# Tuning a minibinder against a mushroom lectin domain

The target was a CCL2-like lectin domain-containing protein from the fungus Crepidotus variabilis, possibly just one domain of that protein.

Target sequence: MSKPTAGRYVIYSRVLSSTGQKLSLTYSGNQNEGLTITPLANTPKQMWVIKDSSSTTSYISPYTSSGDEVGWGAGPVVLPPGGYVWTLRGGDWGYTIQDGAKTAYWSVGNAAVNTKVSIGKDNGTLSRWIFEKA

Starting 77-residue minibinder: MKLSRKELERRARPIVRQVARELFEGRMPAIKHGSVPPEKIPPGYYDRAFFMREKMRKYPGFFRKVGIRRLKKELAQ

Modelled complex:
Amino acid sequence: MSKPTAGRYVIYSRVLSSTGQKLSLTYSGNQNEGLTITPLANTPKQMWVIKDSSSTTSYISPYTSSGDEVGWGAGPVVLPPGGYVWTLRGGDWGYTIQDGAKTAYWSVGNAAVNTKVSIGKDNGTLSRWIFEKA
Amino acid sequence: MKLSRKELERRARPIVRQVARELFEGRMPAIKHGSVPPEKIPPGYYDRAFFMREKMRKYPGFFRKVGIRRLKKELAQ
């Protein structure tokens, strides 16, 4: 499956919270802080700009600071531009978001509000994301 | 007590250098795992001291905000 087209998205976990909420990737507004998942509310801090880098890789930028990039810190974090790219691949359960060499996955440890996103091993559905045009 | 902007920036300077070091160290796995492809690595950016100096020069607002945020957290303890 191909990567998402360039554009603006909300990005939420395949797995719902224990109370049935969609948990959306959220930028705190503070650079170099870990990204979290929070109940989908279509706020500007839950919106992400996907820009093409190659046929399989993209830049991911927060909508509220689209000149910045999601890069690699203690997990995915918003940083000043540094050329950070991510491999986005669609599958039966949603998208995986991986490093450029496809060795590690964006994951959450559980589908709970305010869980931080990590970069690590494939954690099944907890490493799968839904991209919706916003 | 309310510190001036200049005093906050002065006290945050060692923290800013720590943030720059952390940025360099986080870039290493990104490079290793192909998330900063070789063509996107400017000359000299494999050198820690050069990288830190150029990033602090180029993005001073980032380092100031992160540095002051950490300083304020330390002062609140």

The site ran from the target's strand residues Trp72 and Val85, with loop residues Asp99 to Thr103 nearby, across Leu79 to Tyr84, to a polar loop at Asn30 to Glu33. Nothing here was measured: structures and outcomes alike were computed. Each round modified the parent, the best design so far, and was compared with it.

## Round 1: R27Q and A30V

With R27Q and A30V, predicted affinity fell sharply. The binder's Arg27 had hydrogen-bonded to the backbone of target Gly82, while Ala30 sat against target Trp72 and Tyr84. Glutamine is shorter and valine could crowd those rings, but no reliable pose emerged to test either idea.

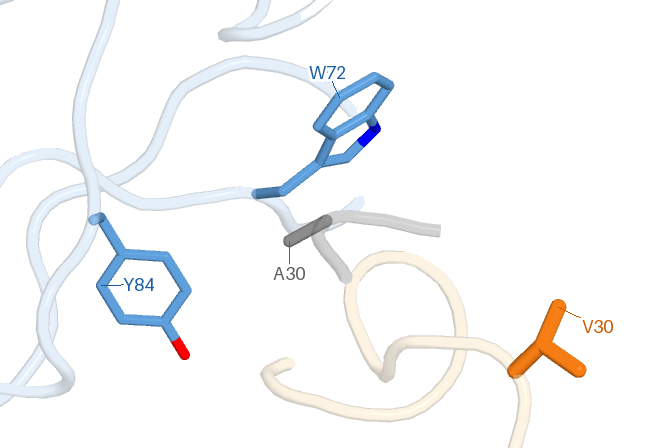
A30V overlaid on the parent's pose near Trp72 and Tyr84, with the old side chain gray, the new one orange and target residues blue. Each close-up shows one of several predicted models, with close polar atoms joined by dashes; the text follows the consensus of the predictions, so the two can differ.

## Round 2: K40R and F62N

K40R with F62N made a far poorer predicted binder, which could not be placed confidently. The binder's Lys40 had hydrogen-bonded to target Tyr59, and Phe62, in helix 3, had covered target Gln31, Asn32, Leu79 and Pro80. A small amide would probably leave much of that patch bare.

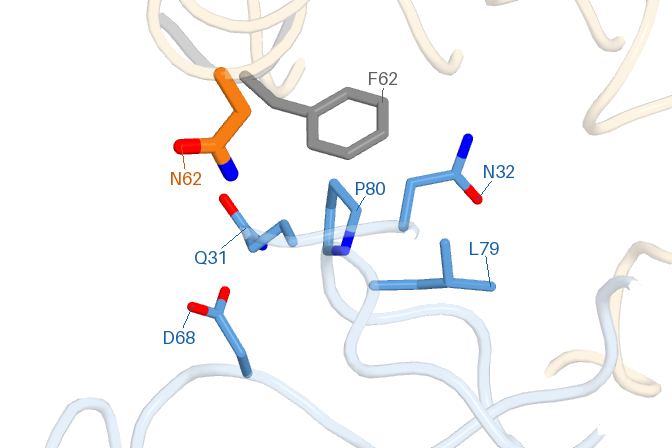
F62N overlaid on the parent's pose near target Gln31, Asn32, Leu79 and Pro80.

## Round 3: V36L and R69K

Predicted binding was much weaker after V36L and R69K, and the pose was uncertain. The binder's Val36 had touched target Tyr84, while Arg69 linked the backbone of target Gln31 with a salt bridge to Glu33. Lysine keeps the charge but may not span both partners.

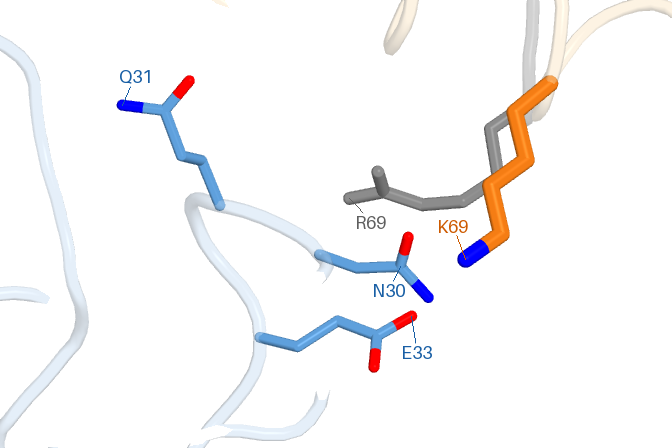
R69K overlaid on the parent's pose near target Asn30, Gln31 and Glu33.

## Round 4: G26D and P37L

G26D and P37L raised predicted affinity and were carried forward. In helix 1, Gly26 had grazed target Trp72; Asp26 rested on Gly73 instead. The binder's Leu37 met target Val85, as proline had, although Lys40 lost its hydrogen bond. A steadier helix or a better hydrophobic fit could explain the gain.

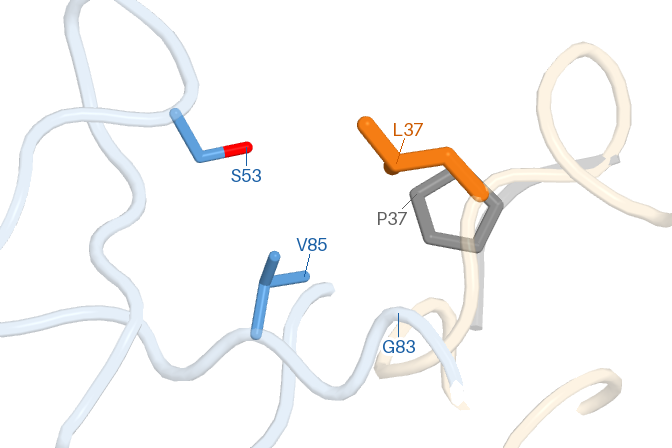
P37L beside target Ser53, Gly83 and Val85.

## Round 5: L37A and K55L

L37A and K55L were predicted to impair binding severely, leaving no dependable pose. Alanine offers target Val85 less surface than leucine did, and a leucine side chain cannot replace the hydrogen bond from the binder's Lys55 to the backbone of target Pro81.

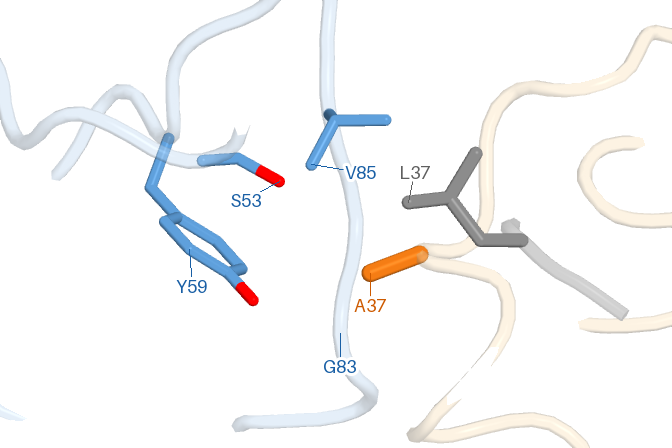
L37A beside target Tyr59, Gly83 and Val85.

## Round 6: L37F and R70Q

Combining L37F with R70Q gave far weaker predicted binding. The binder's Arg70 had only brushed target Asn32, so a ring too bulky for the space by target Val85 was a plausible cause, though the pose was too uncertain to say.

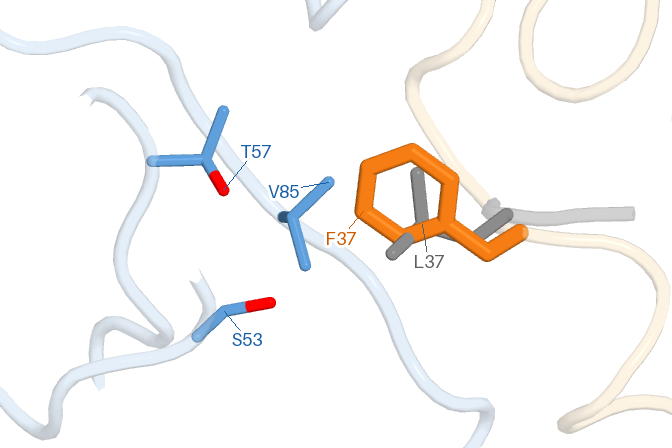
L37F beside target Ser53, Thr57 and Val85.

## Round 7: D26N and F62R

Predicted affinity dropped steeply with D26N and F62R. The binder's Asn26 kept the contact with target Gly73. Arg62 formed a salt bridge with target Asp68 and retained Pro80, but gave up Gln31, Asn32 and Leu79. The charge pair apparently could not replace the ring's coverage.

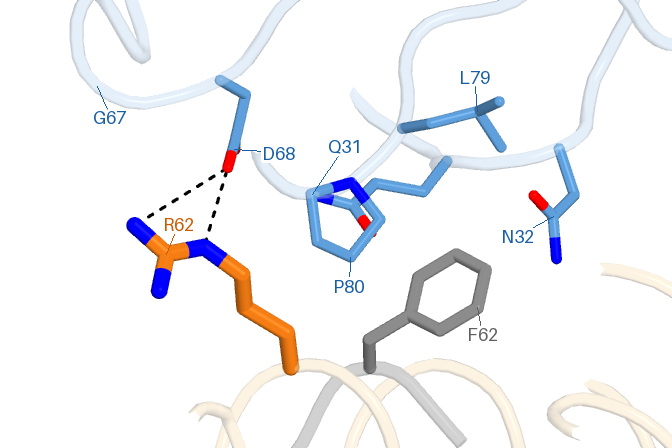
F62R among target Gln31, Asn32, Asp68, Leu79 and Pro80.

## Round 8: D26L and A30M

D26L and A30M yielded a much poorer predicted binder with no trustworthy pose. The parent's Asp26 and Ala30 had lain against target Gly73, Trp72 and Tyr84, so larger side chains may have pushed helix 1 away.

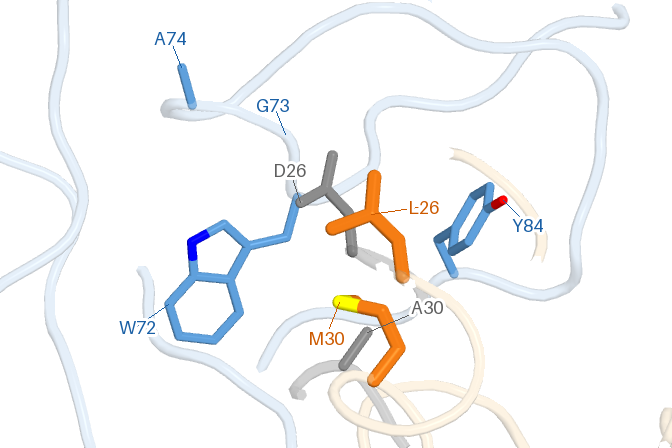
D26L and A30M beside target Trp72, Gly73 and Tyr84.

## Round 9: L23M and R27Y

L23M and R27Y were predicted to improve binding, and both entered the parent. The binder's Tyr27 kept arginine's hydrogen bond to the backbone of target Gly82 and added packing on Gly82 and Tyr84, as suits a flat ring with a hydroxyl. Met23 lost leucine's contact with target Leu79, making tyrosine the likelier contributor. The binder's Val66 also reached target Asn32.

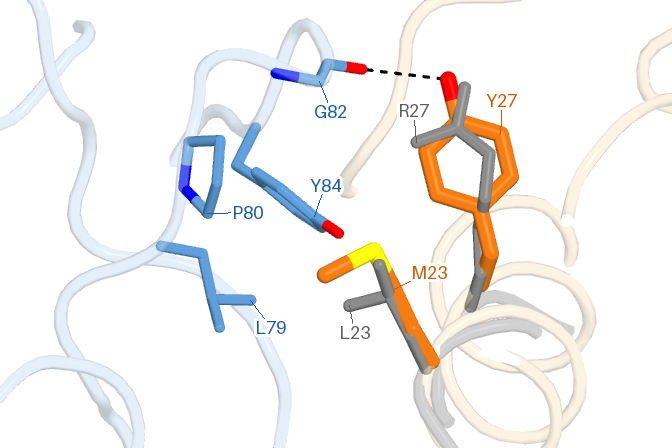
L23M and R27Y beside target Leu79, Pro80, Gly82 and Tyr84.

## Round 10: F62E and V66A

After F62E and V66A, predicted binding was far weaker. The binder's Glu62 packed only on target Gln31 and approached the like charge of Asp68, while Ala66 let go of target Asn32. Repulsion and lost packing probably compounded each other.

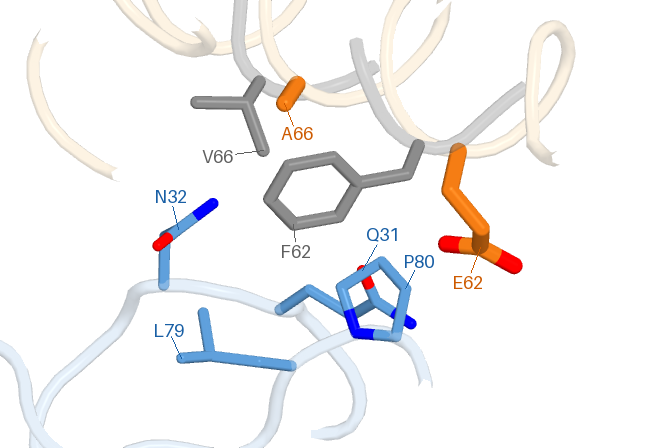
F62E and V66A near target Gln31, Asn32, Leu79 and Pro80.

## Round 11: H33F and K55E

H33F and K55E left predicted affinity about level, so the parent stayed. The binder's Phe33 kept histidine's packing and its backbone bonds to target Gly100 and Ala101, exchanging the hydrogen bond to Thr103 for packing. Glu55 left the interface and Tyr27 released target Gly82, perhaps offset by new contacts from Leu37 and Lys40 to target Gly83.

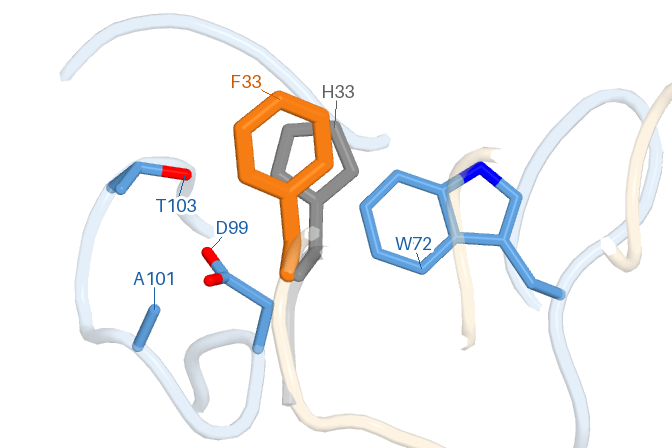
H33F among target Trp72, Asp99, Ala101 and Thr103.

## Round 12: D26G and F62L

Predicted affinity fell with D26G and F62L. The restored glycine lost target Gly73, and the binder's Leu62 held target Gln31 and Pro80 but not Asn32 or Leu79. Despite new contacts along helix 1, hydrophobicity alone seemed insufficient at position 62.

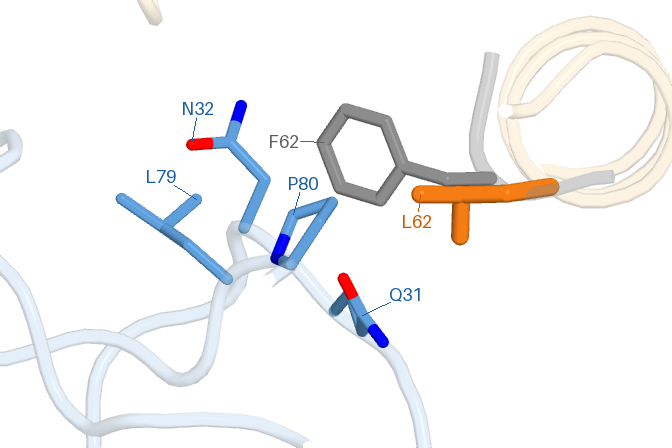
F62L near target Gln31, Asn32, Leu79 and Pro80.

## Round 13: P29I and G61D

P29I with G61D made a better predicted binder, which became the parent. The binder's Ile29 packed on target Trp72, where proline had made no steady contact, and His33 gained a hydrogen bond to target Asp99. Removing proline may also have relaxed helix 1. Position 61 had no steady target contact either way, so any contribution was probably indirect.

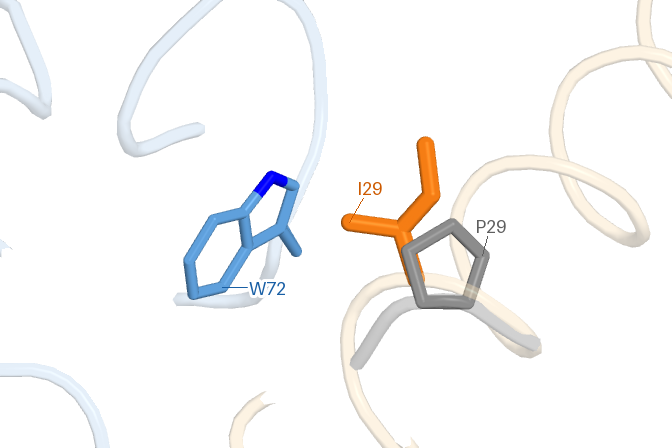
P29I beside target Trp72.

## Round 14: Y27L and G34D

Predicted binding hardly changed with Y27L and G34D, and neither was kept. The binder's Leu27 lost target Gly82 and merely skimmed Tyr84, while Asp34 settled against target Gly100 and Ala101, which glycine had grazed. Gains along the binder's loop may have balanced the losses.

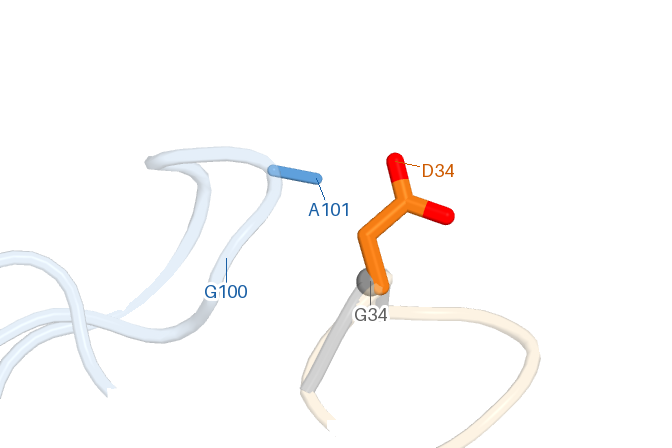
G34D beside target Gly100 and Ala101.

## Round 15: D26E and R69Y

D26E and R69Y weakened predicted binding. The binder's longer Glu26 reached target Trp72 as well as Gly73. Tyr69 hydrogen-bonded to target Glu33 but lost arginine's salt bridge and its contacts with Asn30 and Gln31, the more evident cost.

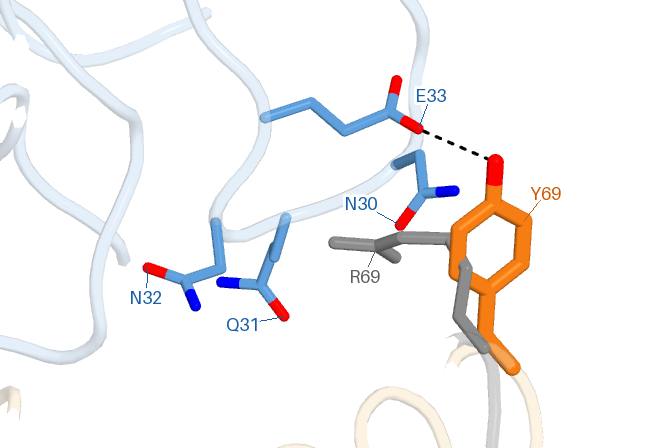
R69Y beside target Asn30, Gln31 and Glu33.

## Round 16: V19I and D26E

V19I and D26E gave a comparable predicted binder, and the parent was retained. The binder's Ile19, like valine, scarcely met target Asn32, and Glu26 again reached target Trp72. This apparent tolerance of glutamate pointed to R69Y as the previous round's liability.

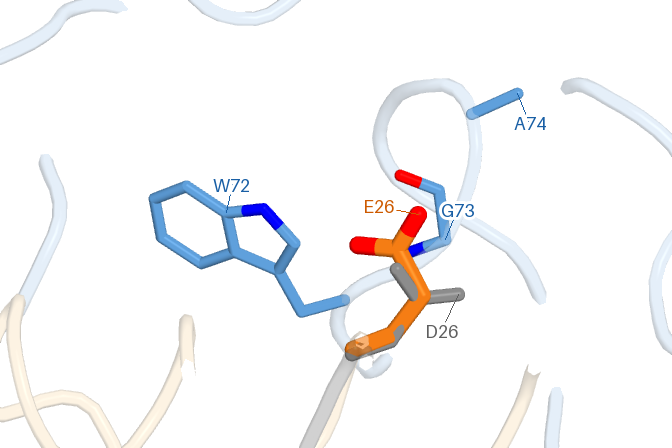
D26E beside target Trp72, Gly73 and Ala74.

## Round 17: V36I and F62H

With V36I and F62H, predicted affinity held steady and the parent remained. The binder's Ile36 still met target Tyr84. His62 lost target Asn32 and Leu79 but packed on Gln31 and Pro80 and hydrogen-bonded to Gln31, suggesting that a polar ring could stand in for phenylalanine.

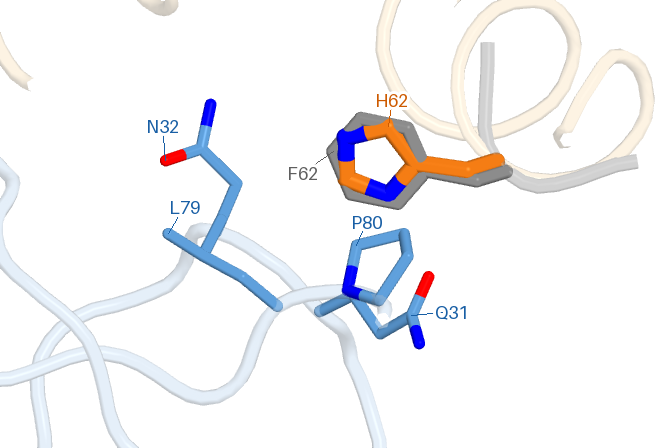
F62H near target Gln31, Asn32, Leu79 and Pro80.

## Round 18: I29R and F50Y

I29R and F50Y made little difference to predicted binding and were set aside. The binder's Arg29 still packed on target Trp72 and added hydrogen bonds to the backbone of Trp72 and Gly73, but Ala30 lost its packing, perhaps cancelling the gain. Position 50 stayed off the interface.

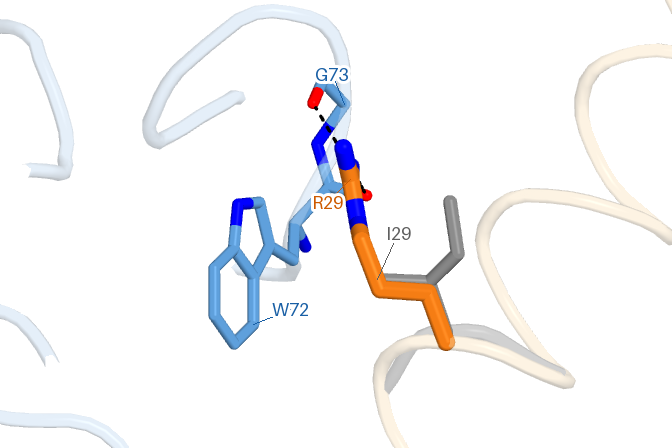
I29R beside target Trp72 and Gly73.

## Round 19: H33Q and F62Q

H33Q and F62Q were predicted to impair binding. The binder's Gln33 reproduced histidine's contacts, whereas Gln62 kept only target Gln31. Losing the ring at position 62 was therefore the likelier cause.

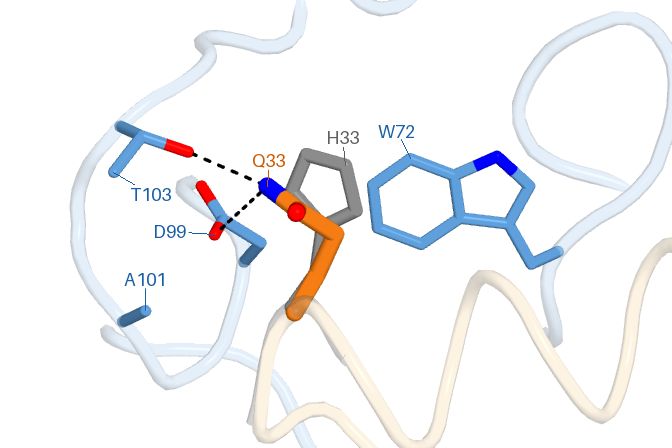
H33Q among target Trp72, Asp99, Ala101 and Thr103.

## The resulting design

The best design came from round 13 and carried L23M, G26D, R27Y, P29I, P37L and G61D. It was a far better predicted binder than the start, with a confidently modelled interface.

Final sequence: MKLSRKELERRARPIVRQVAREMFEDYMIAIKHGSVLPEKIPPGYYDRAFFMREKMRKYPDFFRKVGIRRLKKELAQ

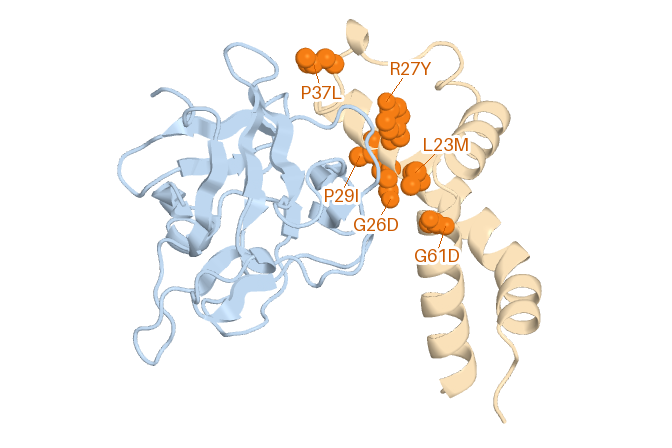
The final complex, with the target pale blue, the binder pale orange and side chains that differ from the start as orange spheres.

## What this target wants

Because substitutions came in pairs, these preferences remain inferences. Around target Trp72, Gly73 and Tyr84, the predictions favored a close-fitting helix 1: aspartate or glutamate at binder position 26, tyrosine at 27, a side chain reaching Trp72 at 29, and alanine at 30. Leucine at 27 was tolerated alongside G34D.

Binder positions 33 and 35 tied into the target backbone at Gly100, Ala101 and Val85, with histidine or phenylalanine acceptable at 33. Valine or isoleucine at 36 and leucine at 37 suited the hydrophobic surface of target Tyr84 and Val85.

On helix 3, the predictions favored an aromatic ring at 62, phenylalanine or histidine, over target Gln31 and Pro80, and arginine at 69 facing target Glu33. They argued against enlarging Ala30, swapping Leu37 for alanine or phenylalanine, replacing Arg69, or removing the ring at 62, even in exchange for a salt bridge.